# Reading a nanobody interface on the Streptococcus protein Asp3, one mutation at a time

The surface to cover here is a patch of β-strands edged by loops. It is mostly polar, with hydroxyls, amides and a few charges, and greasy side chains sit among them. The target is Asp3, a protein of the accessory Sec system of Streptococcus, and the binder is a nanobody (VHH). Everything below, structures and outcomes alike, is computed rather than measured: likely, but unverified, predictions from a structural model.

Target sequence (Asp3): MNNRIYWRQDSRSTYLYGTELEFRGDSVYFKNELMPSGNLIHSWYSRTNYQRDREQPQLPVLFRNKRYSLRLVADVMPEGTVYLQIDFYNRSDETIQTKILRSDEDHFTYPNGAFSYAIHLFNANVTELLFHHIDLSSL

Starting nanobody: QVQLQESGGGLVQPGGSLRLSCAASGSLSSFGTVGWYRQAPGKQRELVAAIDSDGGTLYADSVKGRFTISRDNAKNTVYLQMNSLKPEDTAVYYCTAYRSRERYRYWGQGTQVTVSS

Computed backbone of the complex, before any changes:
């Protein structure tokens, strides 16, 4: 299976303070020279509480013990100043595992016991970002 | 209530080493990722190193090969071993942990590291 995950305009998961944000077709231009490093740029969730979050799930259903590939497709200035993190949750929304992706592409196994997951895009001192999509593929 | 407590900062000469420790009052297994950030005078806070629940690590380019993040599960503590220190490493170093269920990041109080002749 191959899924492209896009950054959609109706998401409330974007850091907006001091941000220049422009949606360019399926791509998103993000510029913020004042955002503190370590802050979350944007998140995608496989499960949401619509009443609380005002968002529908953005991530596909994955299968336990299956391996997947994740690839960030973006132009990042300065190079290497964002990273992806995947968090896996049990039925009580407790984190049971995390995975930091150390490059533009990495892989993971969907943990036994995971009920849902999220993908987080973190700032590591980025100035400008042209985000295209995240590729999520079965291995 | 989660508290993060840093220790091990101090004054060191260029080329020296320091080991920072971060003790958590709660179980570190309840956090997604733990790590170290630093803030130098007049600069934004930046990522130094992070470690995930599987022991996977991420380092800033400026510290790769010189710094090592590790954890001791028995002591509920995360370490940052800093070798070959440079004046540019002078900063307040903060331990941090992100709790995904609360969508909230906890920060320690910081420990000062000064690299000077």
């Amino acid at each position: 299976m191959n899924n492209r995950i896009y950054w959609r305009q109706d998401s409330r998961s974007t850091y907006l303070y001091g941000t220049e944000l422009e949606f360019r077709g399926d791509s998103v231009y993000f510029k913020n020279e004042l955002m503190p490093s370590g802050n979350l740029i944007h998140s995608w969730y496989s499960r949401t509480n619509y009443q609380r979050d005002r968002e529908q799930p953005q991530l596909p259903v994955l299968f336990r013990n299956k391996r997947y590939s994740l690839r960030l497709v973006a132009d990042v200035m300065p190079e290497g100043t964002v990273y992806l993190q995947i968090d896996f949750y049990n039925r009580s929304d407790e984190t049971i595992q995390t995975k930091i992706l150390r490059s533009d592409e990495d892989h993971f196994t969907y943990p036994n016991g995971a009920f849902s997951y999220a993908i987080h895009l973190f700032n590591a001192n980025v100035t400008e970002l042209l985000f295209h999509h995240i590729d999520l593929s079965s291995l | 209530q989660v508290q993060l407590q840093e220790s091990g900062g101090g004054l060191v000469q260029p080329g020296g080493s320091l080991r920072l420790s971060c003790a958590a009052s709660g179980s570190l297994s309840s956090f997604g990722t733990v790590g170290w950030y630093r803030q130098a005078p007049g600069k934004q806070r930046e990522l130094v190193a992070a470690i995930d629940s599987d022991g996977g690590t991420l380092y800033a380019d400026s510290v790769k090969g010189r710094f090592t993040i590790s954890r001791d599960n028995a002591k509920n503590t995360v370490y940052l071993q800093m070798n070959s220190l440079k004046p540019e490493d002078t900063a307040v170093y903060y331990c941090t942990a992100y709790r995904s269920r609360e969508r909230y990041r906890y920060w320690g109080q910081g420990t000062q590291v000064t690299v000077s002749s």

Numbering is sequential along each chain, not an antibody scheme. On the target, the strands contribute S43, Y45, Y83, Q85, D87, Y89, Q97 to I100, H120 and F122, while loops around S13, E33 to L40 and D93 to T95 form the rim. In the starting model, CDR1 and CDR2 lie along Q97 to I100, CDR3 reaches D87, Y89 and D93, and framework residues Y37, Q44 and L47 cover the loop at E33 to G38.

## CDR1 and CDR2 along the T98 strand

The first variant carries two mutations, G32→E in CDR1 and L58→G in CDR2. It is far inferior to the reference by the score, so the starting design stays the reference. G32 makes a backbone H-bond to the target's T98, and L58 rests against Y83 and I100. With both changed, the model no longer places the nanobody reliably. Losing the leucine's greasy surface probably contributes, but the pair can't be separated.

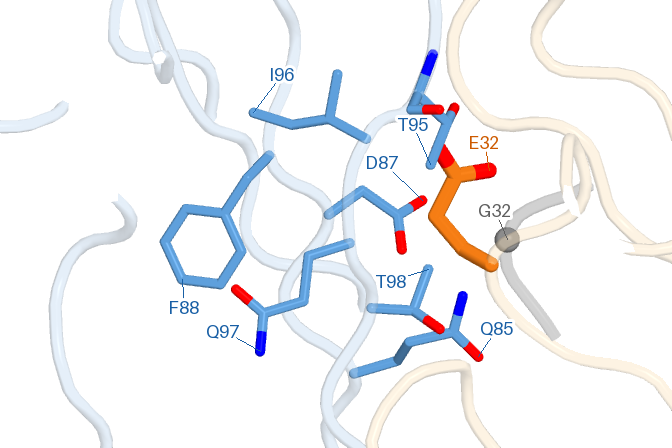
G32→E in close-up, laid onto the earlier design's pose, with the old side chain gray, the new one orange and target residues including T95, Q97 and T98 blue. The close-ups each come from a single predicted structure, whose polar contacts are dashed; some don't hold up in repeat predictions, and the text doesn't count them.

Next is S53→T, in CDR2. This variant is predicted to bind much more tightly, and it becomes the new reference. S53 already bonds to T98 through its backbone, and through its side chain to the T98 backbone. T53 keeps both H-bonds and adds contact with Q97 and T98. The likely reason is the extra methyl group, which gives more surface without giving up the hydroxyl. Elsewhere, the binder's Y98 now touches L40, while G32 loses its backbone bond to T98.

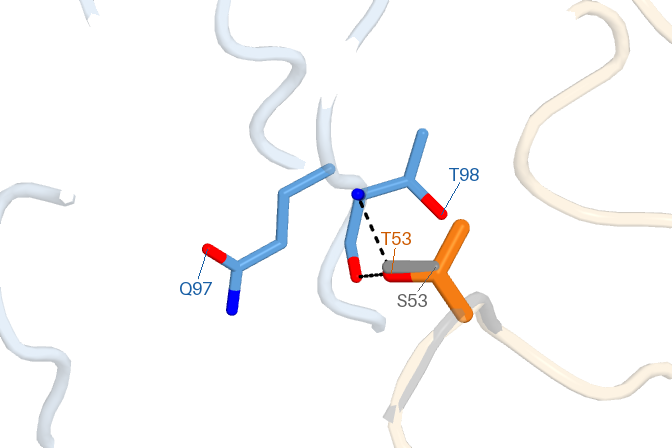
S53→T in close-up, with the target's Q97 and T98.

T33→F changes the middle of the same surface, from CDR1. It is expected to hurt badly, and the reference is unchanged. T33 has side-chain H-bonds to Q85 and T98, a backbone bond to T98, and contact with Q85 and I100. With phenylalanine there, the model finds no pose it can trust. Phenylalanine is much larger and can't make the side-chain H-bonds, which may be why.

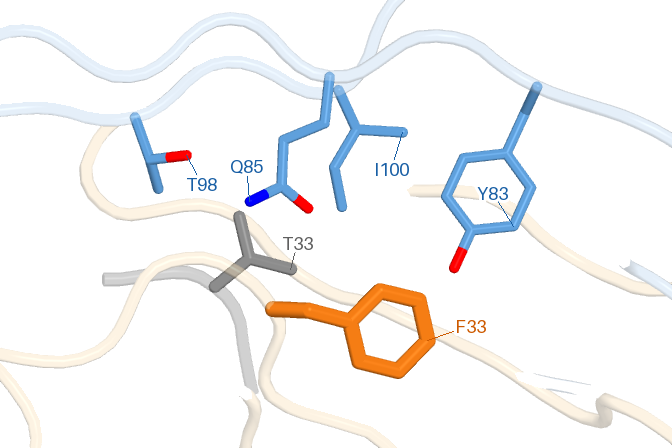
T33→F in close-up, with the target's Y83, Q85, T98 and I100.

S30→D sits at the edge of CDR1, where the serine only grazes the target's T95. The score predicts a large loss, so the reference stays put. D30 has no lasting contact with the target, and S100 in CDR3 loses an H-bond to H120. These small changes don't really explain a drop of that size.

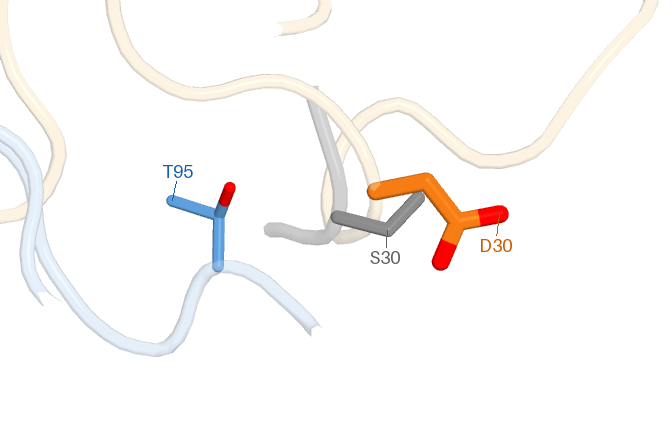
S30→D in close-up, with the target's T95.

## CDR3 over L40, D87 and D93

Y98→W is in CDR3, over a greasy part of the target. The variant is superior by the score and becomes the reference. Y98 lies against L40, H120 and F122. W98 keeps all three contacts and adds an H-bond to D87. A plausible reading is that this spot suits a large aromatic ring that also carries a polar group. Other contacts appear too: R45 makes a backbone bond to N125, S100 touches D87, and R101 touches Y89.

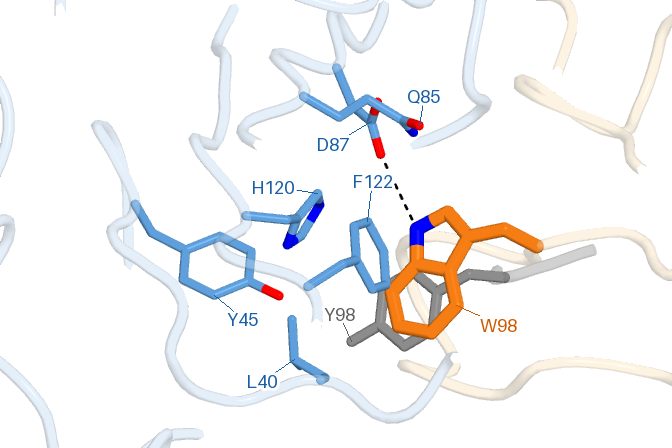
Y98→W in close-up, with target residues including L40, D87, H120 and F122.

R101→L changes a charged CDR3 residue. This one is predicted to bind far more weakly, and the reference holds. R101 forms a salt bridge with the target's D93 and leans on Y89 and D93, although it also sits near a like charge, the target's R52. L101 keeps only the contact with D93. Losing the salt bridge is the simplest explanation, though T33's backbone bond to T98 and R45's side-chain bond to the S37 backbone vanish as well.

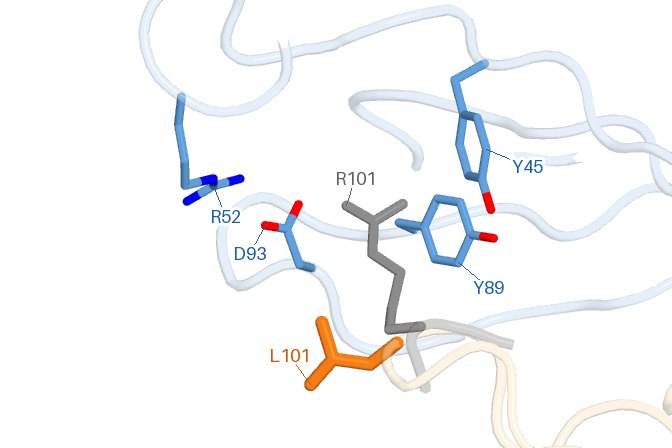
R101→L in close-up, with the target's Y45, R52, Y89 and D93.

R103→F is two residues along. A large loss is predicted, and the reference remains as it was. Arginine and phenylalanine both rest against L40, so the contacts at this position don't account for the result. The visible losses are elsewhere: the backbone bonds from T33 to T98 and from R45 to N125.

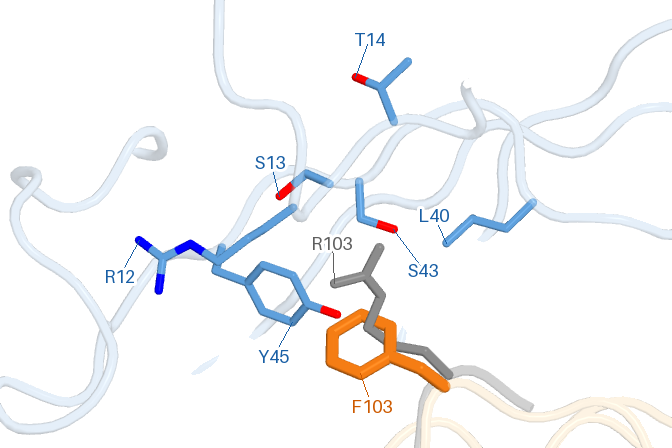
R103→F in close-up, with target residues including S13, L40, S43 and Y45.

## The far end of CDR2

T57→I lies where CDR2 meets the target's R102. It is expected to hurt, so the reference is kept. The one listed contact, a backbone H-bond to R102, is the same before and after. The contacts are therefore silent, though trading a hydroxyl for a greasy side chain next to a charged arginine may be unfavorable.

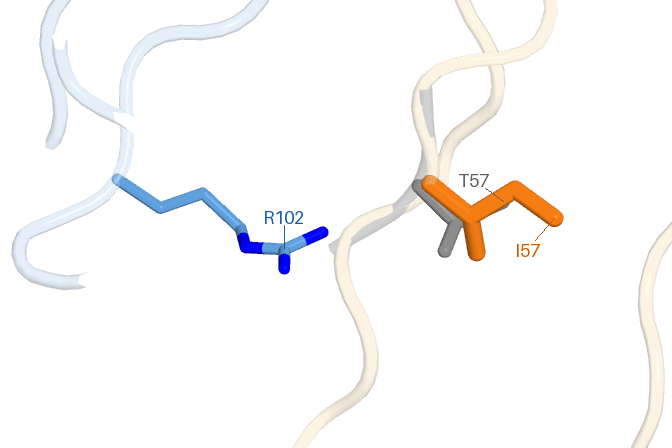
T57→I in close-up, with the target's R102.

G56→K, next door, replaces a glycine that only brushes I100. By the score it is far inferior, and the reference doesn't move. That may surprise you, because K56 gains a side-chain H-bond to the I100 backbone and a salt bridge with D106, and D54 gains one with K99. But T53 loses its backbone bond to T98 and its contact there, and W98 comes away from L40. Perhaps the long side chain takes up room that its neighbors need.

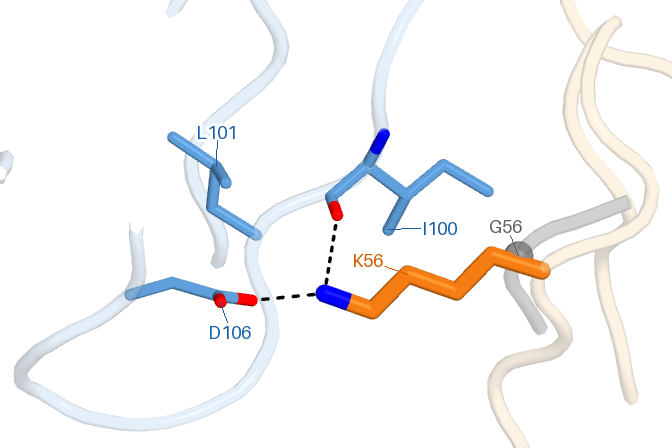
G56→K in close-up, with the target's I100, L101 and D106.

## CDR3 and the base of CDR1

This variant combines R101→V and R103→Y. It is predicted to bind far more weakly, and the reference stands. V101 only skims D93 and T95, without the salt bridge R101 had, while Y103 keeps L40 and adds Y45. T33 also loses its side-chain and backbone bonds to T98, and R45 its bond to N125. The missing charge at 101 may matter, as it may have for R101→L, but this pair doesn't isolate it.

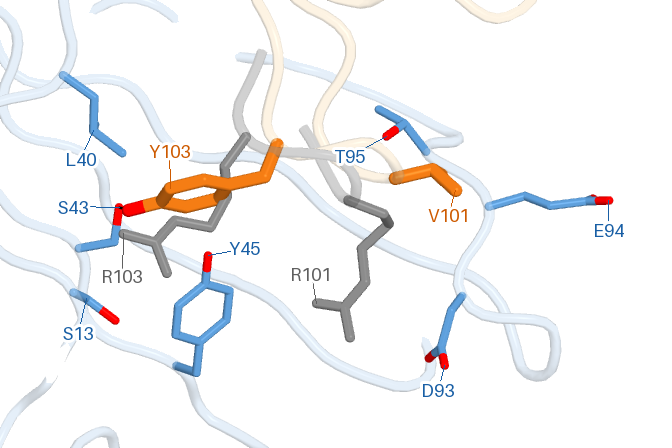
R103→Y and R101→V in close-up, with target residues including L40, Y45, D93 and T95.

V34→L and R105→N come together, one in CDR1 and one in CDR3. A gain is predicted, and this variant is the new reference. Position 34 has no lasting contact with the target before or after. N105 keeps the side-chain H-bond to the G38 backbone but no longer lies against G38. T53 now shares a backbone-to-backbone bond with T98, and S100 reaches T95, while R101 leaves Y89. Asparagine is shorter yet still polar, which fits the retained bond, but the gain can't be assigned to either mutation.

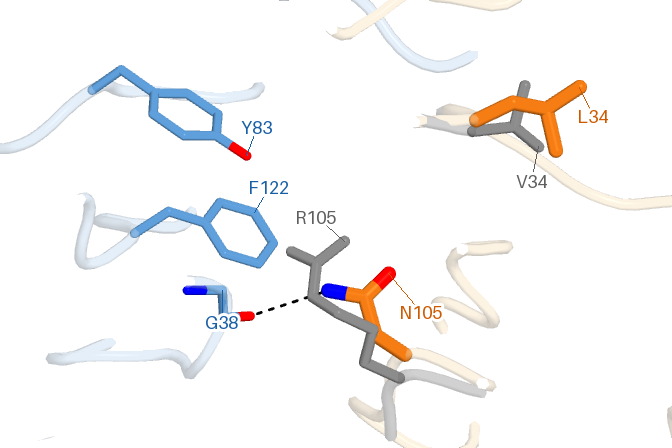
R105→N and V34→L in close-up, with the target's G38, Y83 and F122.

## CDR1 and CDR2 beside T98 and K99

G32→T returns to CDR1. The score hardly changes, and the mutation isn't carried forward. G32 only grazes T98, whereas T32 lies against T95 and T98. Against that, T33 and T53 lose backbone bonds to T98, and S100 loses contact with Y89. New contact and lost bonds may roughly cancel.

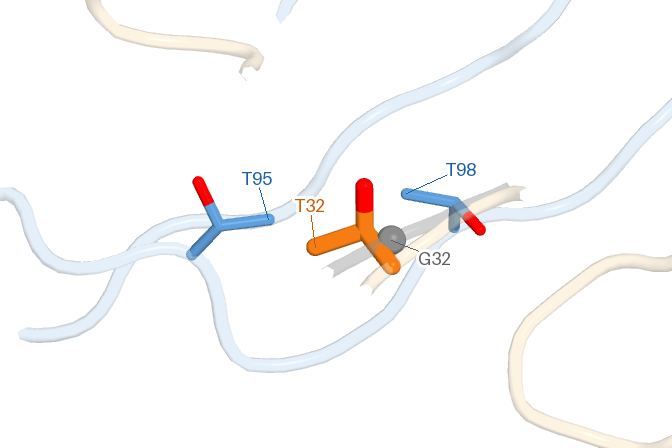
G32→T in close-up, with the target's T95 and T98.

D52→Y is in CDR2. It is expected to hurt a great deal, leaving the reference in place. D52 touches T98, K99 and I100, and its side chain bonds to the I100 backbone. With tyrosine, the model can't settle on a pose. Tyrosine is bulkier and lacks the negative charge that suits a neighbor like K99, a likely reason for the loss.

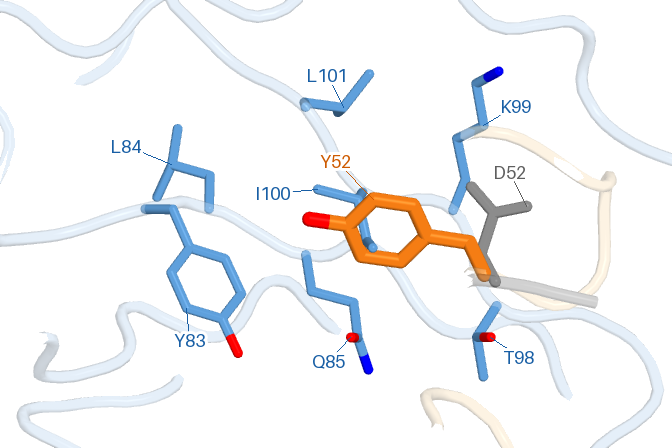
D52→Y in close-up, laid onto the earlier design's pose, with target residues including T98, K99 and I100.

## T33, D54 and their CDR3 partners

D54→N and R103→F are made together. The variant is inferior by the score, so nothing is carried forward. N54 keeps the H-bond to Q97 and the contact with it. In the current reference, R103 bonds to the S13 backbone, S43 and Y45 and rests against L40; F103 keeps only a contact with Y45. Losing those polar bonds could explain the result, and R103→F also scored badly alone on an earlier reference. Still, the pair doesn't prove which mutation is to blame.

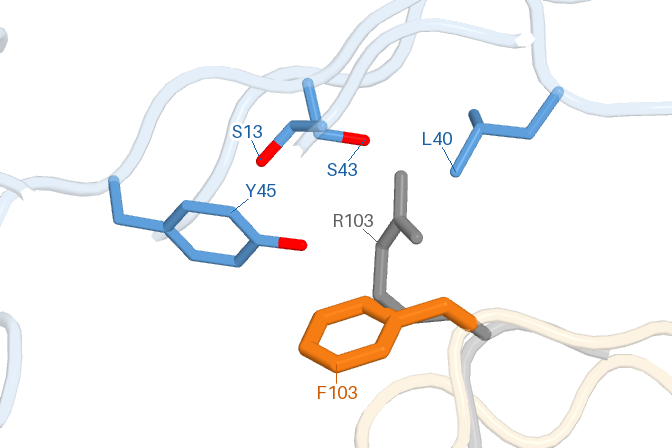
R103→F in close-up, with the target's S13, L40, S43 and Y45.

T33→S and R101→S form the next pair. Predicted binding is about level with the reference, which is retained. S33 keeps the H-bond to Q85 but loses its bonds to T98 and its contact with I100. S101 has no lasting contact, where R101 touched D93, and S100 leaves T95. These losses look as if they should cost something, and the contacts don't say why they don't.

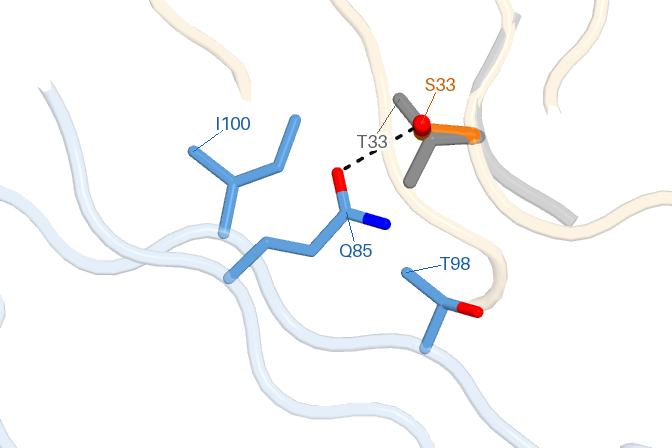
T33→S in close-up, with the target's Q85, T98 and I100.

T33→S also appears with N105→P. Again the score is about the same, and the reference stays. S33 behaves as before, and P105 merely skims G38 and N39, without the H-bond. T53 loses its backbone-to-backbone bond to T98 and its contact with Q97, and W98 its bond to D87. In return, G32 regains a backbone bond to T98, T53 gains another H-bond there, and R101 touches Y45. Exchanges like these may balance out.

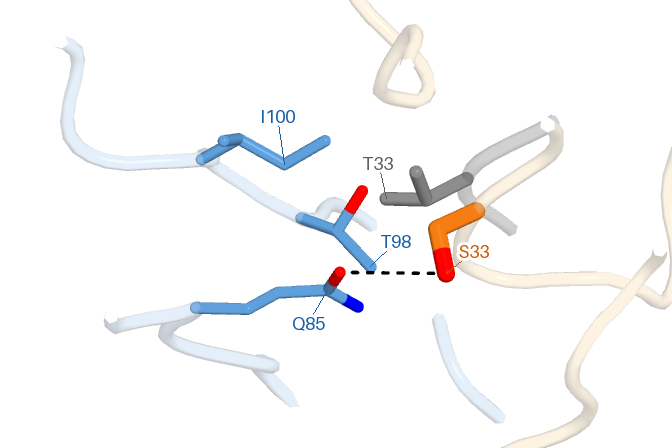
T33→S, from the variant that also has N105→P, in close-up with the target's Q85, T98 and I100.

T33→S on its own separates things a little. It too is roughly equal to the reference, which isn't replaced. The bond to Q85 survives, the ones to T98 go, and S100 leaves T95. Serine is small and keeps a hydroxyl, which may be why it is tolerated where phenylalanine isn't. It also suggests that neither R101→S nor N105→P adds much cost in this setting.

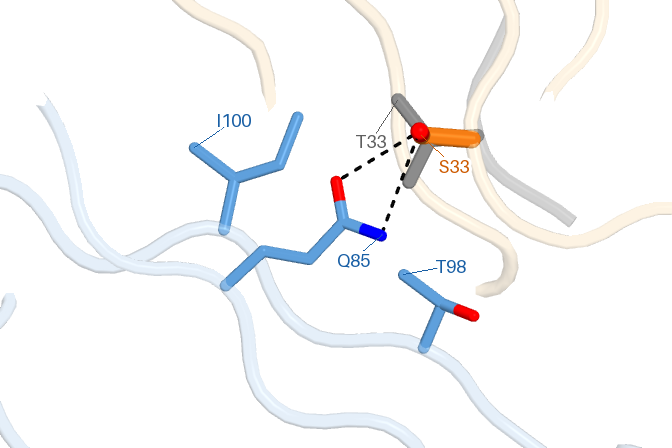
T33→S alone in close-up, with the target's Q85, T98 and I100.

S100→R changes the CDR3 residue facing D87 and Y89. It is predicted to bind more weakly, and the reference is kept. S100 bonds to both residues and touches them and T95. R100 lies against Y89 and D93 but has neither H-bond. T53's backbone bond to T98 and R103's bond to the S13 backbone go as well. A small polar side chain probably fits better here than a long one, even with acidic residues nearby.

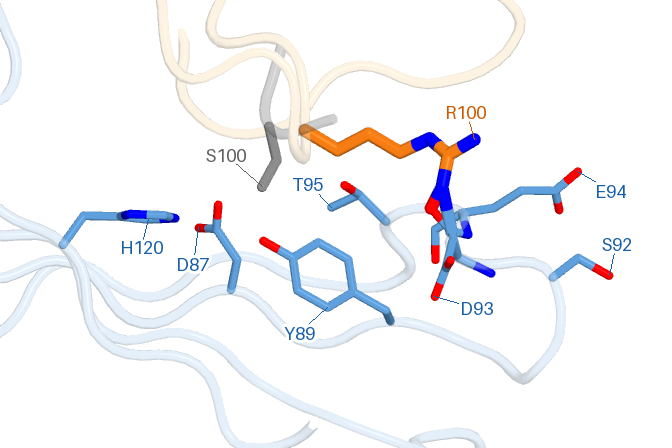
S100→R in close-up, with target residues including D87, Y89, D93 and T95.

The best design overall is therefore the variant with S53→T, Y98→W, V34→L and R105→N, predicted to be far better than the start.

Final nanobody: QVQLQESGGGLVQPGGSLRLSCAASGSLSSFGTLGWYRQAPGKQRELVAAIDTDGGTLYADSVKGRFTISRDNAKNTVYLQMNSLKPEDTAVYYCTAWRSRERYNYWGQGTQVTVSS

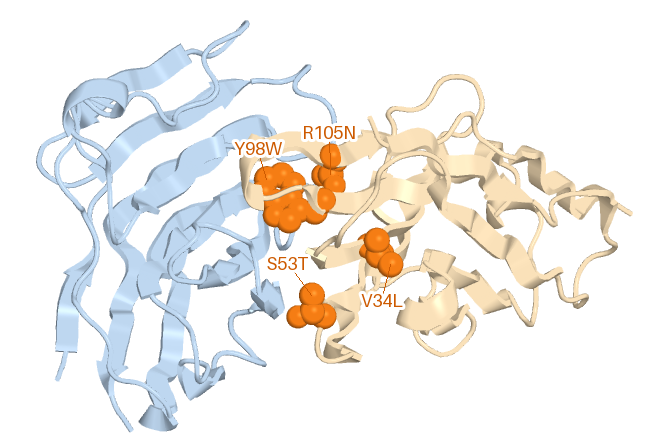
The whole final complex, target pale blue and nanobody pale orange, with the side chains that differ from the start as orange spheres.

## What this target wants from a binder

The predictions favor a polar, closely fitted CDR1 and CDR2 along Q97 to I100. Position 53 wants a small side chain with a hydroxyl, and threonine scores above serine. Position 33 accepts threonine or serine but not phenylalanine. Position 52 favors aspartate over tyrosine, next to K99 and the I100 backbone. L58 looks useful against Y83 and I100, though it was only tested alongside G32→E. Lysine at 56 and isoleucine at 57 are best avoided.

In CDR3, position 98 wants a large aromatic over L40, H120 and F122, with tryptophan ahead of tyrosine. Position 100 favors serine over arginine, facing D87 and Y89. Arginine is the safest choice at 103: phenylalanine did poorly alone, and both aromatics did poorly in pairs. Position 101 is less clear, since leucine hurt and valine was in a losing pair, yet serine was tolerated beside T33→S. Asparagine at 105 came in with a gain it shares with V34→L, so its own worth is open.

The broader lesson is that a new contact isn't automatically a gain. G56→K added a salt bridge and still lost ground, so check what the neighbors give up.